# A nanobody against nucleoside 2-deoxyribosyltransferase

Target, nucleoside 2-deoxyribosyltransferase: MTKIYLSGPMTGYPESNYPAFQKATNELRDAGHIVYSPHEFMPAGKPTVDQLRKAFAAYCKFICEEAEAIVLLPGWENSLGVSAELALAKNCQLEIIFYTGN

Starting nanobody: QVQLVESGGALVQPGGSLRLSCAASGFPFVTNIERWYRQAPGKEREWVAGINLLDGDTKYEDSVKGRFTISRDDARNTVYLQMNSLKPEDTAVYYCAKKVLGKGKPVEWYWGQGTQVTVSS

Computed backbone of the complex, before any changes:
């Protein structure tokens, strides 16, 4: 059982990429892992800048304190949010894992 | 359903070249480092080369630096090891390896079956 932070692009994607987050979350939980995914914690509607900042602080707390691995969704390469989360994951020596979609 | 298959091993003369391939499929969750290892008869398996798929950074065992190059073709999900200026000391079974997220477990190693490289005159 591994505590996983799920990271991937949201801005600019249809439905803020929620289907991709949900699919990966389901697969990881079916494999017996604990999953922390931003798509489950975002408020309904369009979040304010303040809400986004508070959400990001919570994500960073989980990455630094609880997570054992970060899983990267396709499209991660060009996301500012992923770039920041990945930097924390590297510094905290988390396993870095790609979701291949297979 | 997962597959990790090395190919390209052969008998070559000293100074020759070979390119090894490692084709992967069926791995839904794989770590960012792709690796080659080798094992000579009567010796322990040793790391040869690695590539970090996040940034393309490569690392090599000292004895192969400048002669071996690890690379990846994302479209084919294949990792390569280009081996130049081969020496008898390079004779070994070459393995590619992945660390993958296992069911109910932390990351674990997956190994291919290996491909034999023999450098002999």
């Amino acid at each position: 059982m591994t505590k996983i932070y799920l990271s991937g692009p949201m801005t600019g994607y249809p439905e803020s990429n929620y289907p991709a987050f949900q699919k990966a979350t389901n697969e990881l939980r079916d494999a017996g892992h604990i999953v922390y995914s931003p798509h489950e914690f975002m408020p309904a509607g369009k979040p304010t800048v303040d809400q986004l900042r508070k959400a990001f602080a919570a994500y960073c707390k989980f990455i630094c304190e609880e997570a054992e691995a970060i899983v990267l969704l396709p499209g991660w390469e060009n996301s500012l949010g992923v770039s920041a989360e990945l930097a924390l994951a590297k510094n905290c020596q988390l396993e870095i894992i790609f979701y291949t979609g297979n | 359903q997962v597959q990790l298959v090395e190919s390209g091993g052969a008998l070559v003369q000293p100074g020759g070249s070979l390119r090894l391939s490692c084709a992967a499929s069926g791995f839904p969750f794989v770590t960012n480092i792709e690796r080659w290892y080798r094992q000579a008869p009567g010796k322990e398996r040793e790391w040869v080369a690695g590539i970090n798929l996040l940034d393309g950074d490569t690392k090599y065992e000292d004895s192969v630096k400048g002669r071996f190059t690890i690379s990846r073709d994302d479209a084919r999900n294949t990792v390569y090891l280009q081996m130049n200026s081969l020496k008898p000391e390079d004779t070994a079974v070459y393995y590619c390896a992945k660390k993958v997220l296992g069911k109910g477990k932390p990351v674990e190693w997956y190994w291919g079956q290996g491909t034999q490289v023999t450098v002999s005159s």

The site centres on the target strand from Glu95 to Tyr99, with neighbouring helices and loops. The nanobody's CDR1 loop pairs with this strand through backbone hydrogen bonds, CDR2 lies against target Trp76 and Phe98, and CDR3 reaches target His33 and Glu95. Numbering is sequential along each chain and follows no antibody scheme. All structures and binding outcomes here are computed, not measured.

## The central strand and its flanks

Once glutamate is in place of Val30 and isoleucine in place of Leu53, the binder is predicted to grip far more loosely than the starting design. Glu30 keeps the backbone bond to target Phe98 but packs against target Thr100 instead of the ring. Ile53 still touches that ring, and binder Thr31 gains contact with target Glu95. A charged group may suit this aromatic surface poorly.

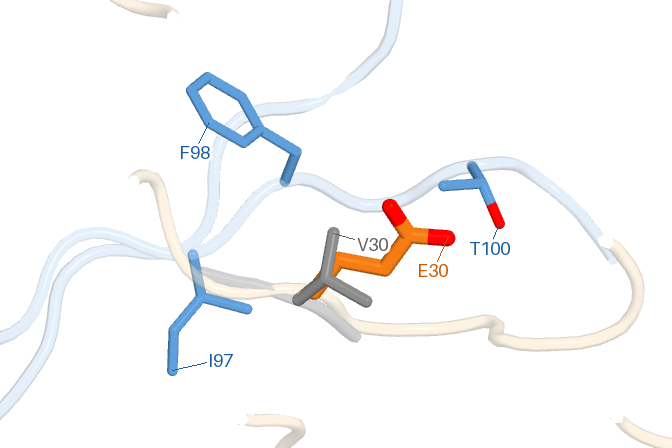
Glutamate (orange) in place of Val30 (gray), with target Ile97, Phe98 and Thr100 in blue. Only one of the repeated predictions is pictured each time, with dashes for its possible hydrogen bonds; a bond that most other predictions lack is treated as absent in the text.

The model says leucine in place of Phe29, with tyrosine in place of Lys99, greatly weakens the interface. Binder Phe29 normally sits among target Glu27, Leu28, Val71, Ile97 and Tyr99, while Lys99 forms a salt bridge with target Glu95. The design has no reliable pose, so blaming the lost ring or charge is only an inference.

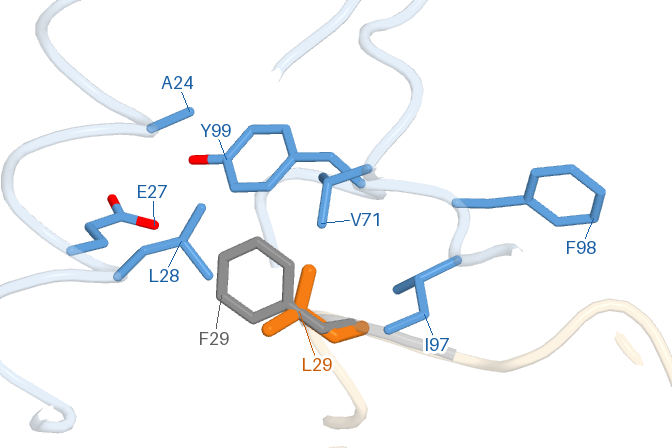
Leucine in place of Phe29, with target Leu28, Val71, Ile97 and Tyr99.

With leucine in place of Gly26 and isoleucine in place of Leu101, the predicted interface is far worse than that of the starting design. Binder position 26 makes no lasting contact either way, and Ile101 meets target His33 and Ile97 as leucine does. The contacts do not explain the loss.

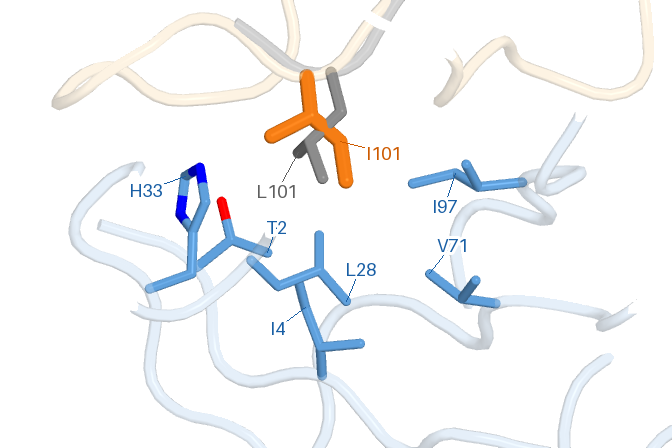
Isoleucine in place of Leu101, with target Ile4, His33 and Ile97.

Once leucine is in place of Pro28 and arginine in place of Lys105, the binder is expected to grip more tightly. Its Leu28 keeps the backbone hydrogen bonds to target Thr100 and adds packing against target Gly101. Arg105, like lysine, only grazes target Met1, Thr2 and His33. The added packing may help, though neither replacement is tested alone. Both carry forward.

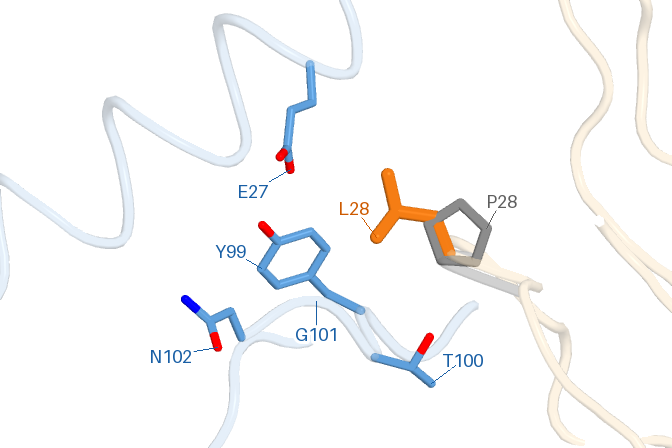
Leucine in place of Pro28, with target Tyr99, Thr100 and Gly101.

## The hydrophobic patches and target Glu95

In the model, tryptophan in place of both Phe29 and Leu54 greatly weakens the interface relative to the best design so far. Binder Phe29 occupies its mostly hydrophobic pocket, and Leu54 lies against target Trp76, Leu86, Lys90, Ile96 and Phe98. Either site may lack room for tryptophan, but no trustworthy pose emerges to show this.

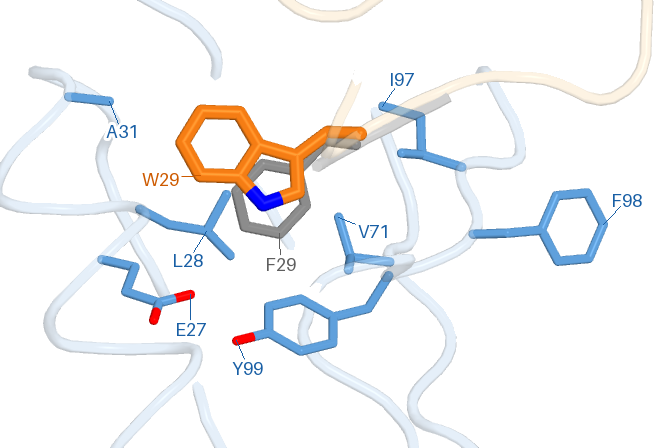
Tryptophan in place of Phe29, with target Leu28, Val71 and Tyr99.

For isoleucine in place of Phe29 and glutamate in place of Arg105, the computed interface is far worse. The first trades the ring in the pocket for a smaller branched group, and the second reverses a charge at the rim. The binder cannot be placed with confidence, so its new contacts are unknown.

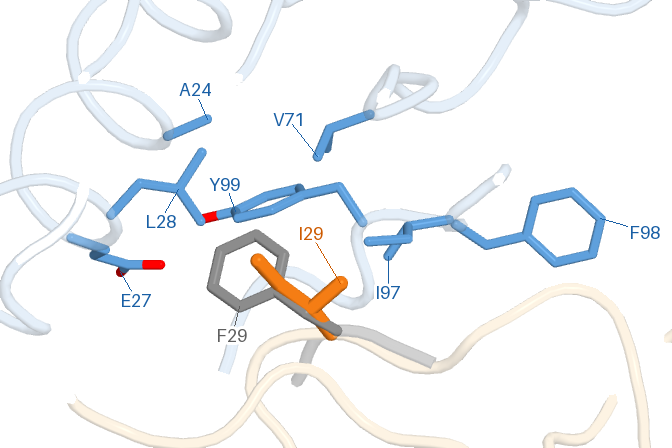
Isoleucine in place of Phe29, with target Leu28, Val71 and Ile97.

With methionine in place of Val30 and asparagine in place of Lys99, the predicted grip is far looser. Met30 keeps its backbone bond to target Phe98 but loses the packing there. Asn99, short and neutral, gives up the salt bridge to target Glu95. Either loss could matter.

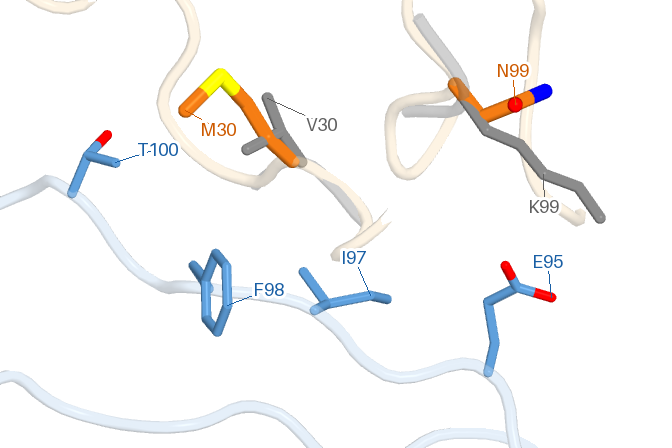
Methionine in place of Val30 and asparagine in place of Lys99, with target Glu95 and Phe98.

The model says lysine in place of Ile33, with phenylalanine in place of Gly102, strengthens the interface. Ile33 has no stable contact, whereas Lys33 forms a salt bridge with target Glu95, which binder Thr31 now touches too. Phe102 keeps the backbone bond to target His33, while binder Gly104 loses its bond to target Met1. The new charge pair is a plausible cause, though not an isolated one. Both replacements carry forward.

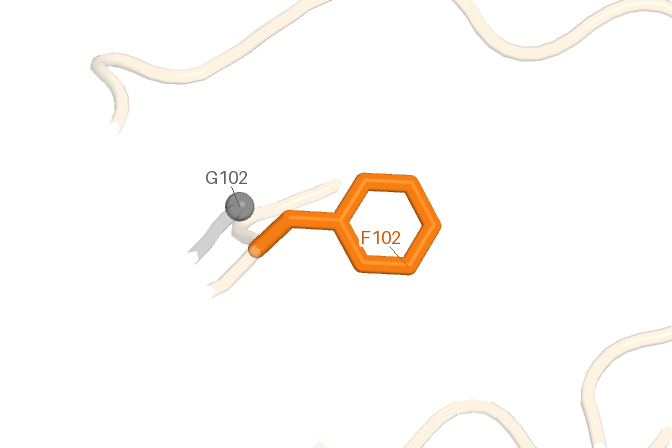
Phenylalanine in place of Gly102, with no target residue near enough to draw.

With leucine in place of Phe29 and valine in place of Leu101, the predicted interface is far worse than that of the best design so far. Leu29 still touches target Leu28, Ile97 and Tyr99 but no longer Glu27 or Val71. Val101 keeps target Ile97 but loses His33, and binder Phe102 loses its bond to that histidine. The smaller side chains seem to underfill this surface.

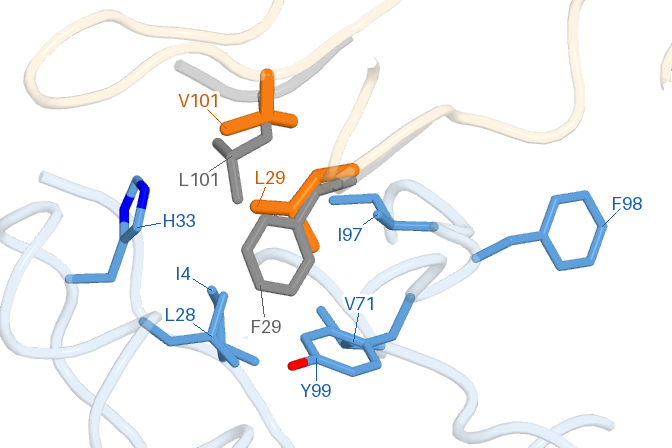
Leucine in place of Phe29 and valine in place of Leu101, with target His33, Val71 and Ile97.

## CDR1 along the strand

Once isoleucine is in place of Leu28 and serine in place of Thr31, the binder is expected to grip more loosely. Ile28 retains the bonds to target Thr100 and adds contact with target Tyr99. Ser31 only brushes the strand, losing threonine's packing against target Glu95, although binder Asn32 gains packing against target Ile96.

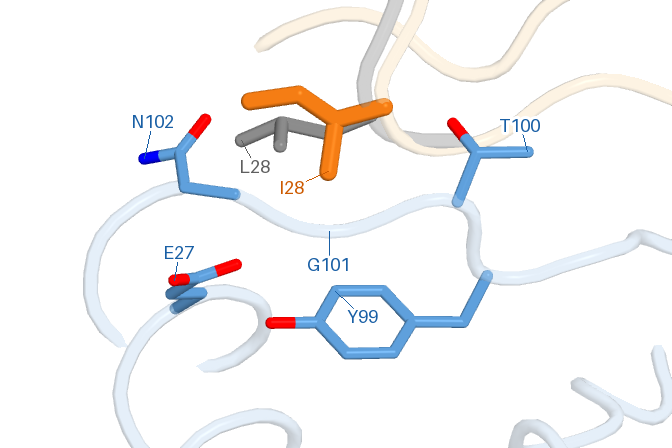
Isoleucine in place of binder Leu28, with target Tyr99 and Thr100.

According to the model, serine in place of Thr31, with lysine in place of Arg105, weakens the interface. Lys105 stays as marginal as arginine. Ser31 again loses the packing against target Glu95 while binder Asn32 gains it against target Ile96. Serine is common to both designs, which suggests that threonine's methyl group is useful.

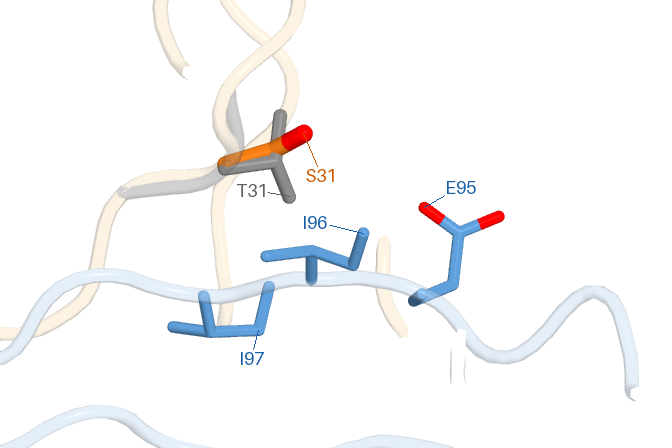
Serine in place of Thr31, with target Glu95, Ile96 and Ile97.

For threonine in place of binder Leu28 and proline in place of Lys103, the computed interface roughly equals that of the best design so far. Thr28 keeps the bonds to target Thr100 and touches target Tyr99, while Pro103 rests against target Ala31 as lysine does. These preserved contacts may explain the tolerance. Neither replacement is kept.

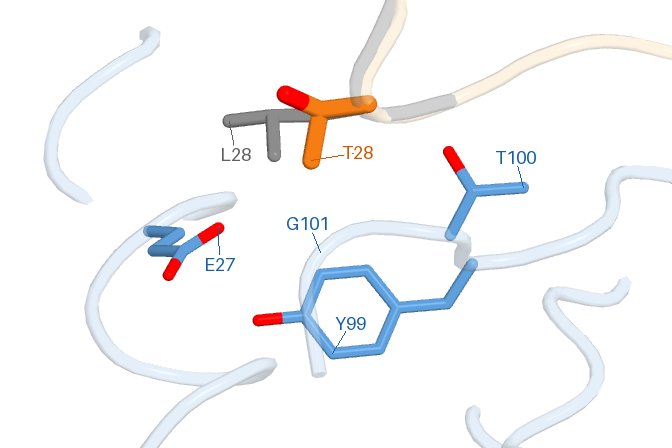
Threonine in place of binder Leu28, with target Tyr99 and Thr100.

With methionine in place of Phe29 and isoleucine in place of Asn32, the predicted grip is far looser, and no dependable pose remains. Binder Asn32 ordinarily bonds to the backbone of target Ile96 and leans on target Phe98. Isoleucine may disturb that pairing, or flexible methionine may fill the pocket less well than a ring.

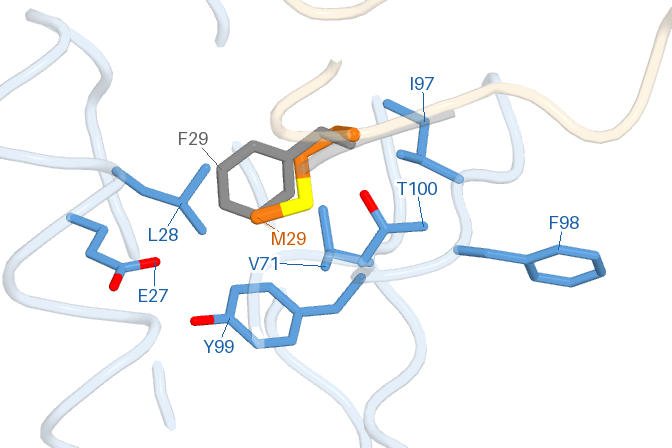
Methionine in place of Phe29, with target Leu28, Val71 and Tyr99.

The model says tryptophan in place of Thr31, with methionine in place of Leu54, greatly weakens the interface. Trp31 hydrogen-bonds to target Glu95 and packs against it and target Ile97, and binder Asn32 gains packing against target Ile96. However, target Glu95 loses its salt bridge with Lys33 and its packing with Lys99. Binder Val30 stops packing against target Phe98, and Met54 lacks leucine's contact with target Lys90. The bulky indole may gain contacts at its neighbours' expense.

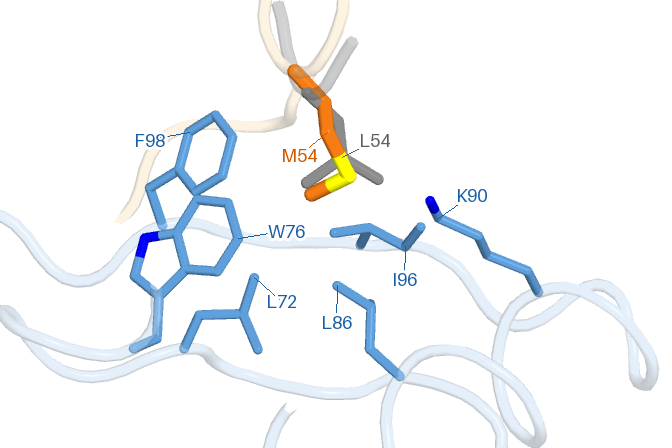
Methionine in place of Leu54, with target Trp76, Leu86, Lys90 and Phe98.

## CDR3 and the edges of the site

With serine in place of binder Leu28 and tryptophan in place of Gly104, the predicted interface is about level with that of the best design so far. Backbone bonds to target Thr100 and Ala31 persist. Trp104 adds packing against target Ala31 and Gly32, and binder Phe27 gains a backbone bond to target Asn102. These extra contacts bring no evident benefit, and neither replacement is kept.

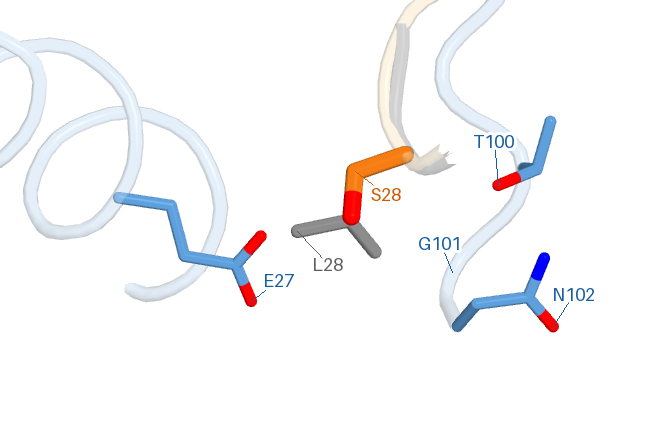
Serine in place of binder Leu28, with target Thr100, Gly101 and Asn102.

Once methionine is in place of Phe102 and proline in place of Val107, the binder is expected to grip more tightly. Met102 keeps the backbone bond to target His33, and Pro107 lies against target Glu95 as valine does. These unchanged contacts do not explain the gain, though proline might stiffen the loop. Both replacements carry forward.

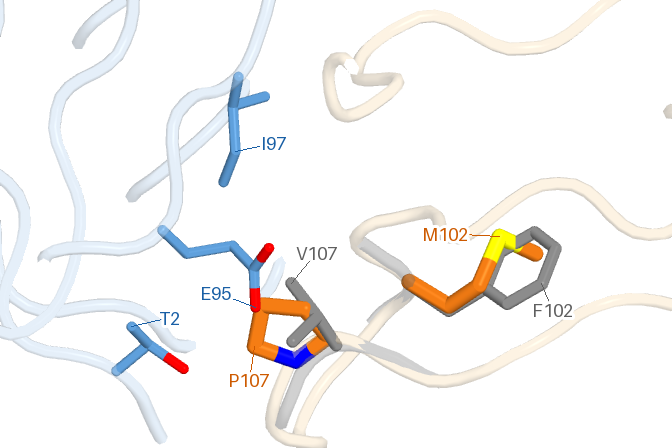
Proline in place of Val107 and methionine in place of Phe102, with target Thr2, Glu95 and Ile97.

In the model, phenylalanine in place of Thr31, with threonine in place of Leu101, greatly weakens the interface and leaves no reliable pose. A ring may crowd target Glu95 where Thr31 fits, and small, polar threonine may cover target His33 and Ile97 less well than leucine.

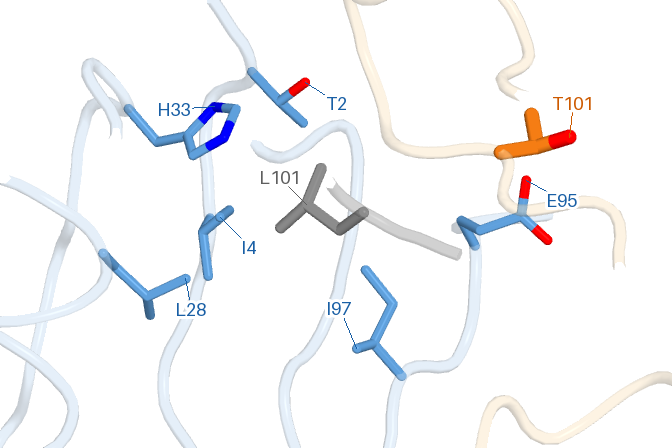
Threonine in place of Leu101, laid onto the earlier design's pose, with target His33 and Ile97.

## The whole interface

The best design overall is: QVQLVESGGALVQPGGSLRLSCAASGFLFVTNKERWYRQAPGKEREWVAGINLLDGDTKYEDSVKGRFTISRDDARNTVYLQMNSLKPEDTAVYYCAKKVLMKGRPPEWYWGQGTQVTVSS

It differs from the start in carrying Leu28, Lys33, Met102, Arg105 and Pro107. Its predicted binding is far better, and its interface is modelled with confidence.

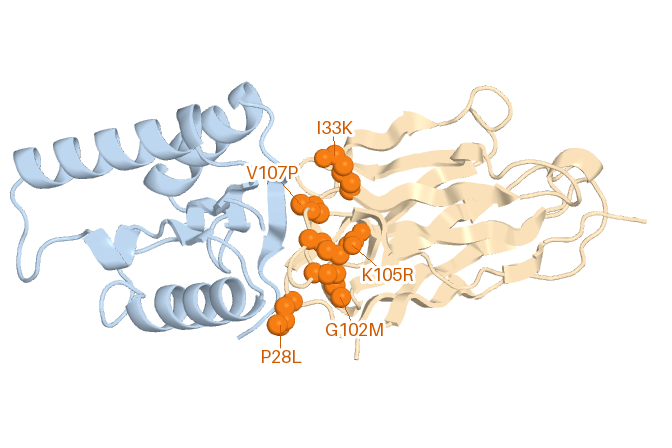
The final complex, with the target pale blue, the binder pale orange and side chains that differ from the start as orange spheres.

The predictions favor a CDR1 backbone paired with target Ile96, Phe98 and Thr100, flanked by closely fitting hydrophobic side chains. On the binder these are Phe29 in the pocket around target Val71, Val30 on target Phe98, Leu54 by target Trp76, and Leu101 across target His33 and Ile97. Around target Glu95, they favor lysines at binder positions 33 and 99, a compact threonine at 31, and Pro107 in combination with Met102. Binder positions 28, 102 and 104 hydrogen-bond through their backbones and accept varied side chains.

The predictions disfavor replacing Phe29 or Leu101, putting glutamate or methionine at binder position 30, shrinking or enlarging Thr31, and removing positive charge near target Glu95. Because every design changes two residues, these single-position preferences remain inferences.